The starting design is an 85-residue helical minibinder against an acyl carrier protein from Actinomycetes. All structures and outcomes here come from computational prediction and may differ from what an experiment would find.

Target sequence: MTIADIIKDILVTKLYVESSPDEIALDDHFHRDLGVDSLGFVELRYQVEEKFGISVSDDDFNPENFMSIGTLVAYIEKAQTAAVPAVK

Starting design: SKIKLFLAKFVFKVVSIIRGKPSTPKLIENFAGFITEEEVKNAKGFYEKLKEFVKRRAKDDPELVKELVKMIDENYKEFEKEFLQ

The two are predicted to dock like this:
């Protein structure tokens, strides 16, 4: 599964976005296009940390990183390459 | 905007307890901007969703869940008093 596929699953199963994963596009904005609300962003932060084994700092939990699926994918990829490995 | 700031401060009071780390003032200001008009209009639903979040995120500490749920209910009463009548 790709990072994007995992994010789409989070959106549907944890954030209750009405679209199915097949209907969600990389350039969809979480708020503008998918209707993610403020508590949904808080949950998304936790889900990203858990699914990808990264720490999302307060500084990184911002509108630019959490704008669209594509921008979040890019952020996660960078965070994974910069992070101390969580798995032994 | 006062309503959104009130809600954002409280959300991150709860989140800081669960994470074991304080949230920065800048995060709270930015997060107030994420709060939607629908959330303001349905504040009762917002507080119920926050309780669900706490139950999921602190599930391994039932006493903390009880404390946070009580905190959320008390803050909703303050919200009603301050903003809803």
């Amino acid at each position: 599964m790709t990072i994007a596929d995992i994010i789409k699953d989070i959106l549907v199963t944890k954030l209750y976005v009405e679209s199915s994963p097949d209907e969600i596009a990389l350039d969809d904005h979480f708020h503008r296009d998918l209707g993610v609300d403020s508590l949904g962003f808080v949950e998304l932060r936790y889900q990203v940390e858990e699914k990808f084994g990264i720490s999302v700092s307060d500084d990184d939990f911002n509108p630019e990183n959490f704008m669209s699926i594509g921008t979040l994918v890019a952020y996660i990829e960078k965070a994974q390459t910069a992070a101390v490995p969580a798995v032994k | 905007s006062k309503i959104k700031l009130f809600l954002a401060k409280f959300v991150f009071k709860v989140v800081s307890i669960i994470r074991g780390k304080p949230s920065t003032p800048k995060l709270i200001e930015n997060f107030a901007g994420f709060i939607t008009e629908e959330e303001v209009k349905n504040a009762k639903g917002f507080y119920e969703k926050l309780k669900e979040f706490v139950k999921r995120r602190a599930k391994d500490d039932p006493e903390l869940v009880k404390e946070l749920v009580k905190m959320i209910d008390e803050n909703y009463k303050e919200f009603e008093k301050e903003f809803l009548q």

Binder helix 2 lays L27, F31 and F34 across a patch formed by target S38, F41, V42, D58 and F61 to P63. Binder V11, F46 and L50 surround target L39, and binder F53 rests on target V42 and Y46. Charged pairs border these contacts, with binder R19 reaching target E49, K49 reaching D37, R56 reaching E43, and R57 reaching E43 and E50. Binder E39 hydrogen bonds to target S38, and the backbone of binder T24 to target D58.

Each mutant is built on the current lead, the best design up to that point, and compared with it. Swaps always refer to binder residues.

## Mutant 1: F53L/K55R

F53L/K55R is expected to enhance affinity. On helix 4, F53 lies against target V42 and Y46, whereas leucine keeps only V42. Neither residue at position 55 holds a contact with the target. The smaller side chain may fit more comfortably, but the contacts alone do not explain the gain. Both swaps are carried forward.

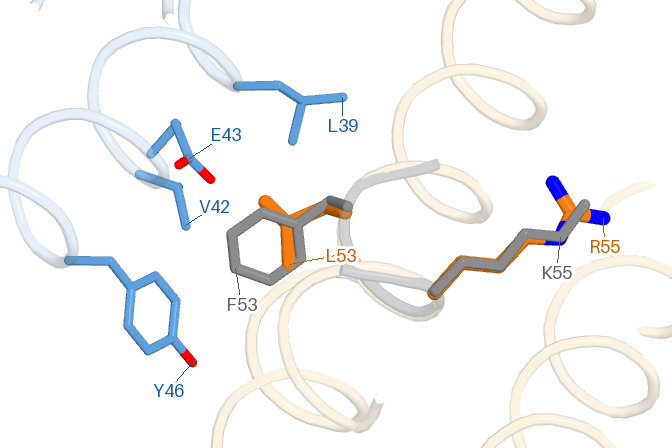
F53L/K55R near target L39, V42, E43 and Y46, with old side chains in gray, new ones in orange and target residues in blue. The close-ups each come from a single predicted structure, whose polar contacts are dashed; some don't hold up in repeat predictions, and the text doesn't count them.

## Mutant 2: P22S/E39D

With P22S/E39D, predicted binding is unchanged. Loop position 22 only grazes target D58 as either residue. On helix 3, the shorter aspartate keeps a hydrogen bond to target S38 but loses the one to its backbone, and draws away from the like-charged D37. These effects may offset each other. The current lead stays.

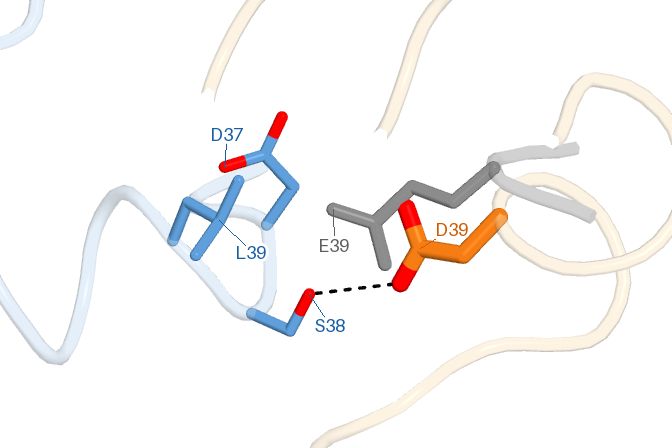
E39D beside target D37, S38 and L39.

## Mutant 3: S16G/S23P

S16G/S23P ranks better and becomes the current lead. Position 16 on helix 1 has no lasting target contact, and loop position 23 just brushes target D58 before and after, so the contacts offer no explanation. Proline restricts the backbone and could steady the loop, though its effect cannot be separated from the glycine's.

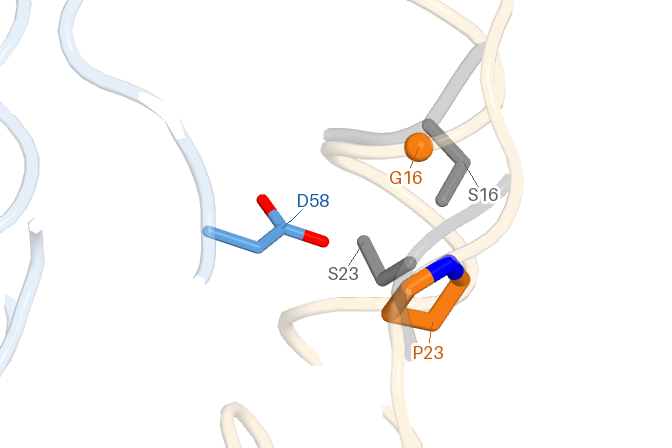
S16G/S23P with target D58.

## Mutant 4: F12M/I17Y

F12M/I17Y is a better predicted binder. On helix 1, F12 sits against target F61, while methionine only skims target V42, and position 17 stays off the interface. Binder F31 now reaches F61, and binder T24 loses its hold on target D58. Removing one ring may let another settle against F61, although neither swap is tested alone. Both join the current lead.

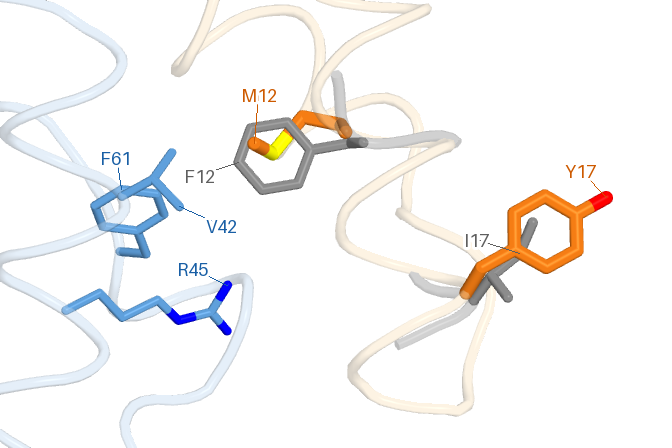
F12M/I17Y with target V42, R45 and F61.

## Mutant 5: P22I/F34L

P22I/F34L ranks about the same and is not kept. The F34 ring on helix 2 spans target S38, F41, F61, N62 and P63. Leucine retains S38 and F41 and adds a backbone-to-backbone hydrogen bond with S38, which may make up for its shorter reach. Isoleucine at 22 remains at the fringe of target D58.

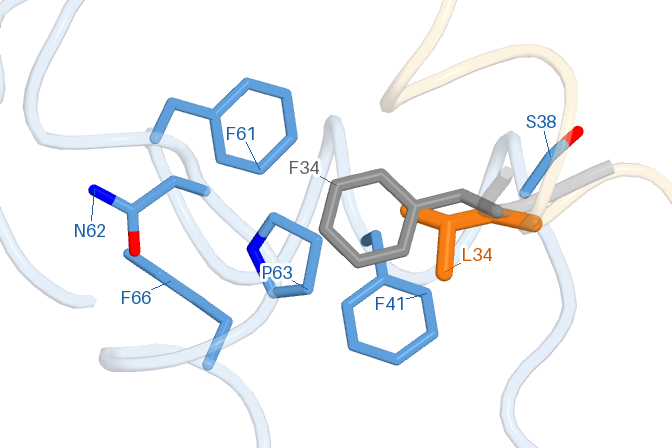
F34L with target S38, F41, F61, N62, P63 and F66.

## Mutant 6: F31S/K49T

Predicted binding is reduced for F31S/K49T, so the current lead stands. F31 on helix 2 covers target S38, V42 and F61, and the small, polar serine holds none of them. On helix 4, threonine leans on target L39, which K49 only grazes. Uncovering a largely hydrophobic patch is the likelier cause of the drop.

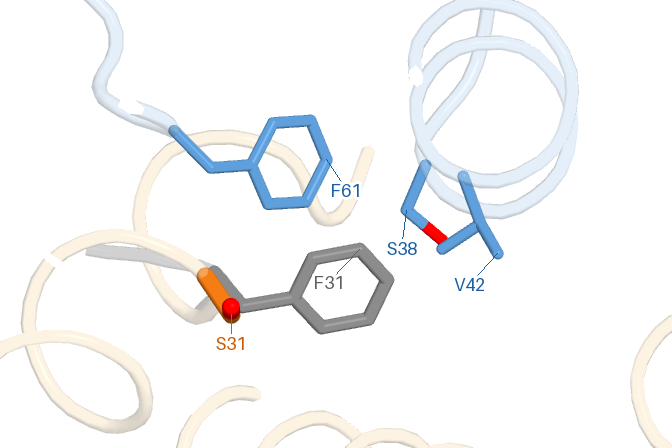
F31S facing target S38, V42 and F61.

## Mutant 7: I18Y/F31V

I18Y/F31V is a poorer predicted binder and is set aside. Valine at 31 still meets target F61 but falls short of S38 and V42, suggesting that hydrophobicity without size is not enough. Tyrosine at 18 on helix 1 loses a faint contact with target Y46. Binder R19 also slips off target R45 and Y46, and binder R57 loses its salt bridge to E50, so the cost may be shared.

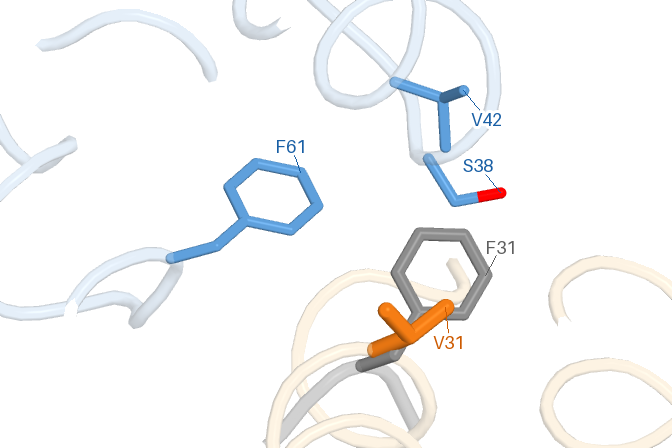
F31V facing target S38, V42 and F61.

## Mutant 8: M12R/L50F

M12R/L50F leaves predicted binding where it was. Arginine at 12 gives up methionine's marginal contact with target V42. Position 50 on helix 4 rests on target L39 as either leucine or phenylalanine, so the larger hydrophobe appears to fit without adding anything. Neither swap is adopted.

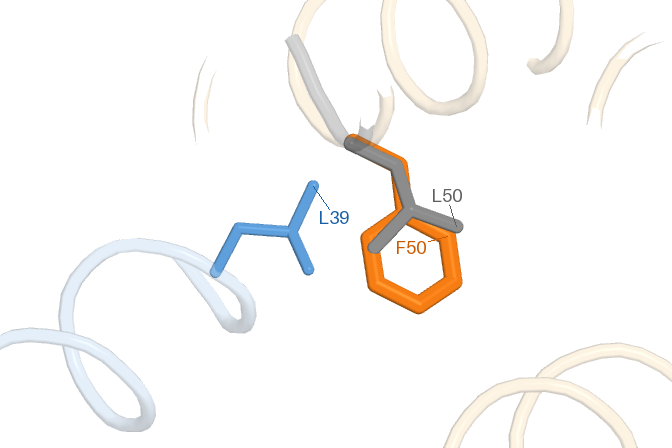
L50F against target L39.

## Mutant 9: F34K/T36I

For F34K/T36I, predicted binding is unchanged and the current lead remains. Like leucine, lysine at 34 keeps target S38 and F41, presumably through its aliphatic stem, and forms the backbone hydrogen bond with S38 while giving up F61 to P63. In the following loop, isoleucine at 36 keeps threonine's contact with target D37 but not H31. The ring at 34 looks dispensable.

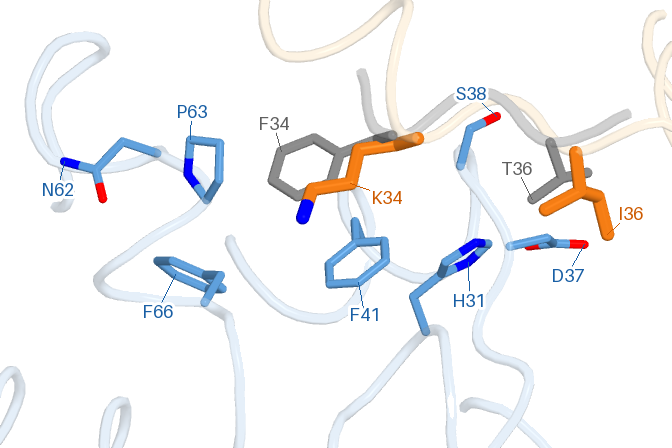
F34K/T36I with target H31, D37, S38, F41, N62 and P63.

## Mutant 10: Y17K/E39D

Y17K/E39D ranks level with the current lead and is not taken up. Position 17 has no stable target contact with either side chain. Aspartate at 39 again keeps a hydrogen bond to target S38 while losing glutamate's packing and its bond to the S38 backbone, this time staying near D37. Either acid seems to serve.

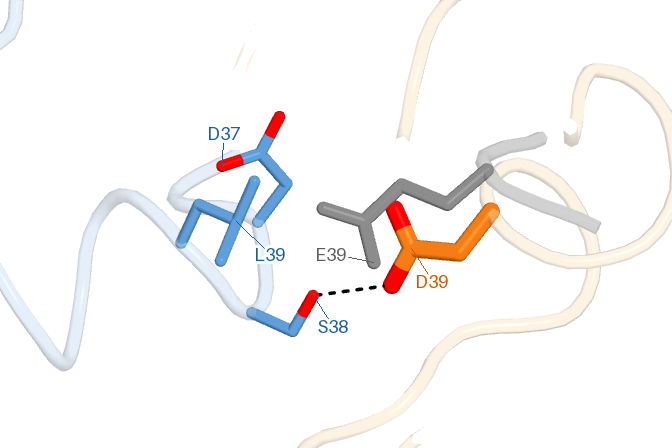
E39D next to target D37, S38 and L39.

## Mutant 11: F31L/R56Q

F31L/R56Q is expected to reduce affinity. Leucine at 31 keeps target S38 and V42 but misses F61. On helix 4, neutral glutamine at 56 forfeits the salt bridge to target E43 and finds no new partner. Less hydrophobic cover and a lost charge pair are both plausible causes. The current lead is retained.

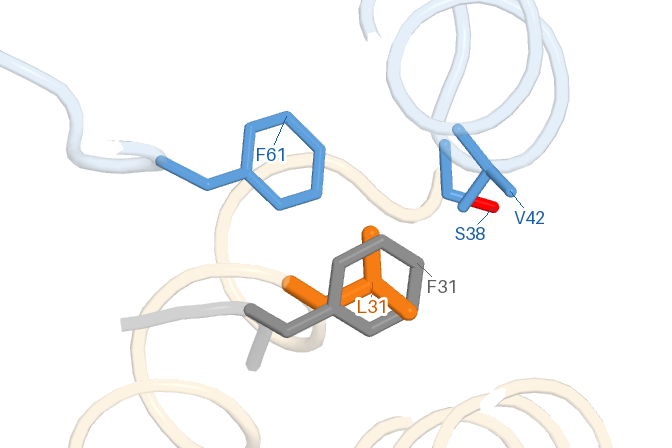
F31L with target S38, V42 and F61.

## Mutant 12: F46L/K49R

F46L/K49R brings no change in predicted binding and is not kept. Leucine at 46 on helix 4 takes over the ring's contact with target L39. Arginine at 49 turns lysine's glancing contacts into a salt bridge with target D37 and packing against L39. The added charge pair brings no net benefit, perhaps because it competes with water or the smaller residue at 46 offsets it.

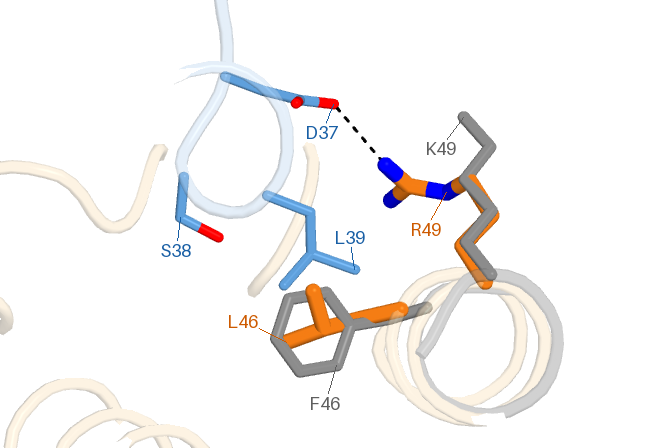
F46L/K49R with target D37, S38 and L39.

## Mutant 13: R19F/L27M

R19F/L27M ranks far worse and is discarded. R19 on helix 1 lies along target R45 and Y46 and forms a salt bridge with E49, while phenylalanine keeps only Y46. On helix 2, methionine at 27 stays on target D58 but loses leucine's contact with F61. Binder K21 also ends up near the like-charged target R45, and binder R57 parts from E50. Several areas weaken together, which may account for the size of the drop.

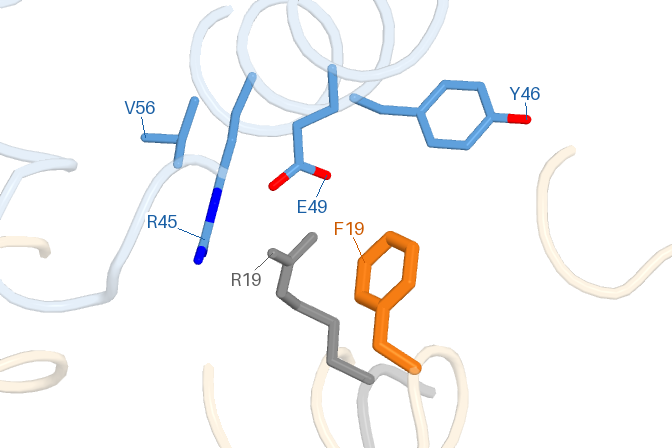
R19F with target R45, Y46, E49 and V56.

## Mutant 14: R19F/T36R

With R19F/T36R, predicted binding is about the same, and the current lead holds. Phenylalanine at 19 again keeps only target Y46, shedding both the attraction to E49 and the repulsion from R45. Arginine at 36 touches target H31 but not D37, and binder V15 and T24 gain contacts with target V42 and D58. R19F can evidently be tolerated, which points to L27M or the pairing in mutant 13, unless T36R compensates here.

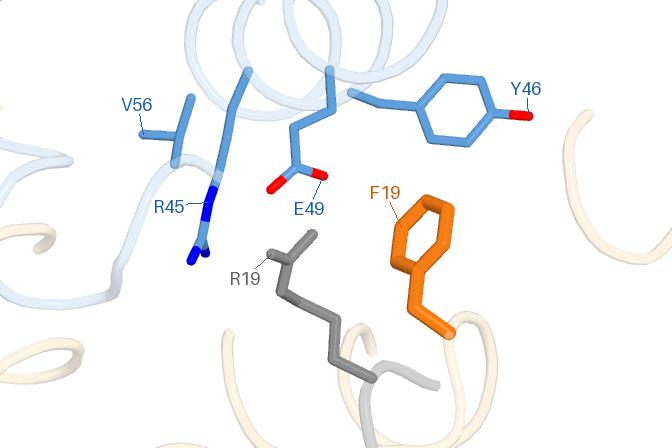
R19F, from the R19F/T36R mutant, near target R45, Y46, E49 and V56.

## Mutant 15: T24I/R57M

T24I/R57M is a poorer predicted binder and is left behind. Isoleucine at loop position 24 firms up a weak contact, packing against target D58 and D59 with a backbone hydrogen bond to D58. Methionine at 57 on helix 4 lies on target V42 and Y46 but cannot replace the salt bridges to E43 and E50. The lost positive charge probably outweighs the added packing.

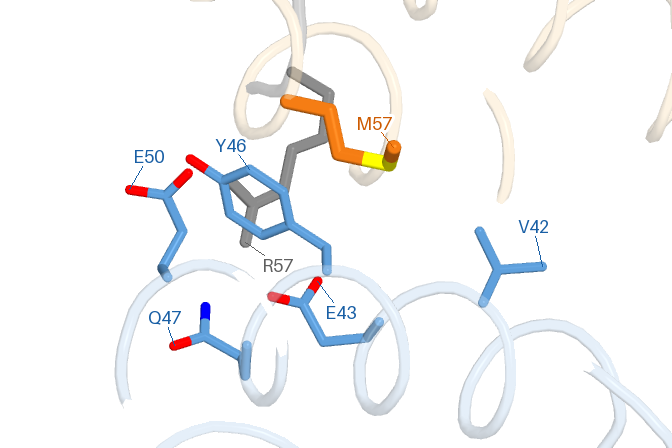
R57M with target V42, E43, Y46, Q47 and E50.

## Mutant 16: F34N/E39Q

Predicted binding is reduced with F34N/E39Q, which is not carried forward. Asparagine at 34 makes the same contacts as the tolerated leucine and lysine, though with less nonpolar surface. Glutamine at 39 removes the repulsion from target D37 and hydrogen bonds to D37 and S38, but loses the bond to the S38 backbone. Binder F31, I35 and T36 also lose contacts. Either swap could be responsible.

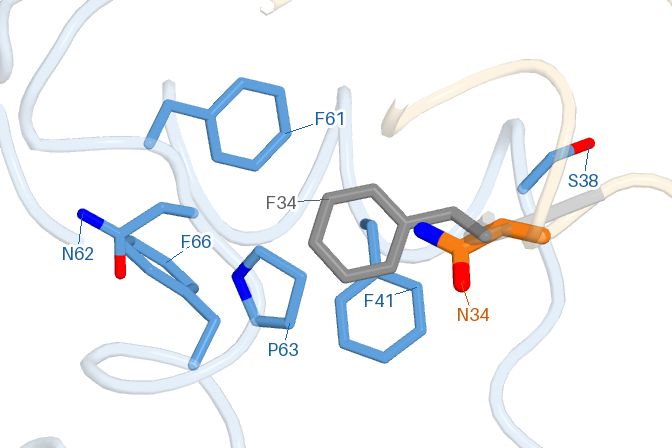
F34N with target S38, F41, F61, N62, P63 and F66.

## Mutant 17: V15I/L27V

V15I/L27V ranks about the same and is not adopted. Isoleucine at 15 on helix 1 sits more firmly on target V42 than valine does. Valine at 27 preserves leucine's contacts with target D58 and F61. Given the methionine result, reaching F61 may matter more at this position than side-chain size.

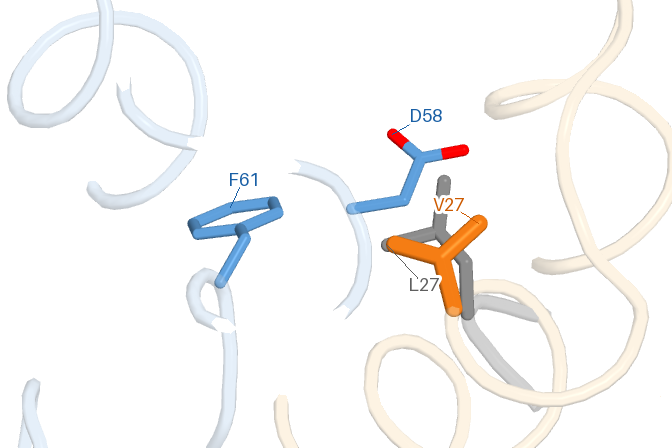
L27V against target D58 and F61.

## The final design

The best design overall is mutant 4, which carries F12M/S16G/I17Y/S23P/F53L/K55R. It ranks far better than the start, and its interface is predicted with confidence.

Final sequence: SKIKLFLAKFVMKVVGYIRGKPPTPKLIENFAGFITEEEVKNAKGFYEKLKELVRRRAKDDPELVKELVKMIDENYKEFEKEFLQ

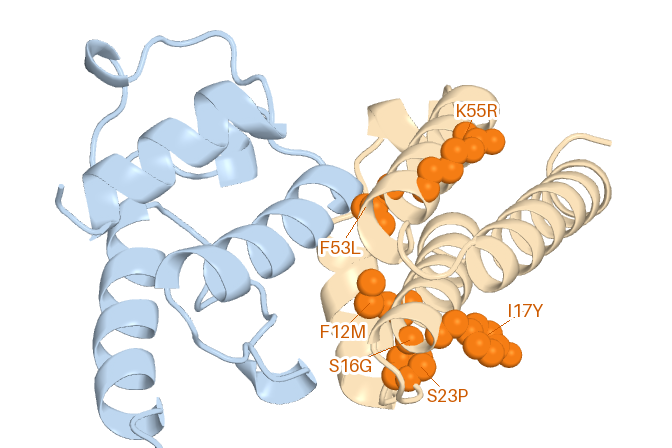
The final complex, with the target in pale blue, the binder in pale orange and side chains that differ from the start as orange spheres.

## What this target wants

The predictions favor a hydrophobic center bordered by positive charge. Binder position 31 does best as phenylalanine, spanning target S38, V42 and F61. Every mutant with a smaller residue there ranks worse, although each carries a second swap. Position 27 suits leucine or valine in contact with F61. Target L39 accepts leucine or phenylalanine at binder positions 46 and 50, and leucine at 53 covers target V42. Arginines at binder 56 and 57 match the acidic edge formed by target E43 and E50.

There is more freedom at binder position 34, which tolerates leucine or lysine, and at 39, where either acid hydrogen bonds to target S38. Phenylalanine can replace binder R19 in at least one setting.

The predictions argue against shrinking F31, neutralizing R56 or R57, and the pairs R19F/L27M and F34N/E39Q. Extra contacts at the rim do not reliably help. The retained swaps mostly lie outside the main contacts or trim a bulky ring, so it may pay to adjust the surroundings while keeping the hydrophobic center and the salt bridges to E43 and E50 intact.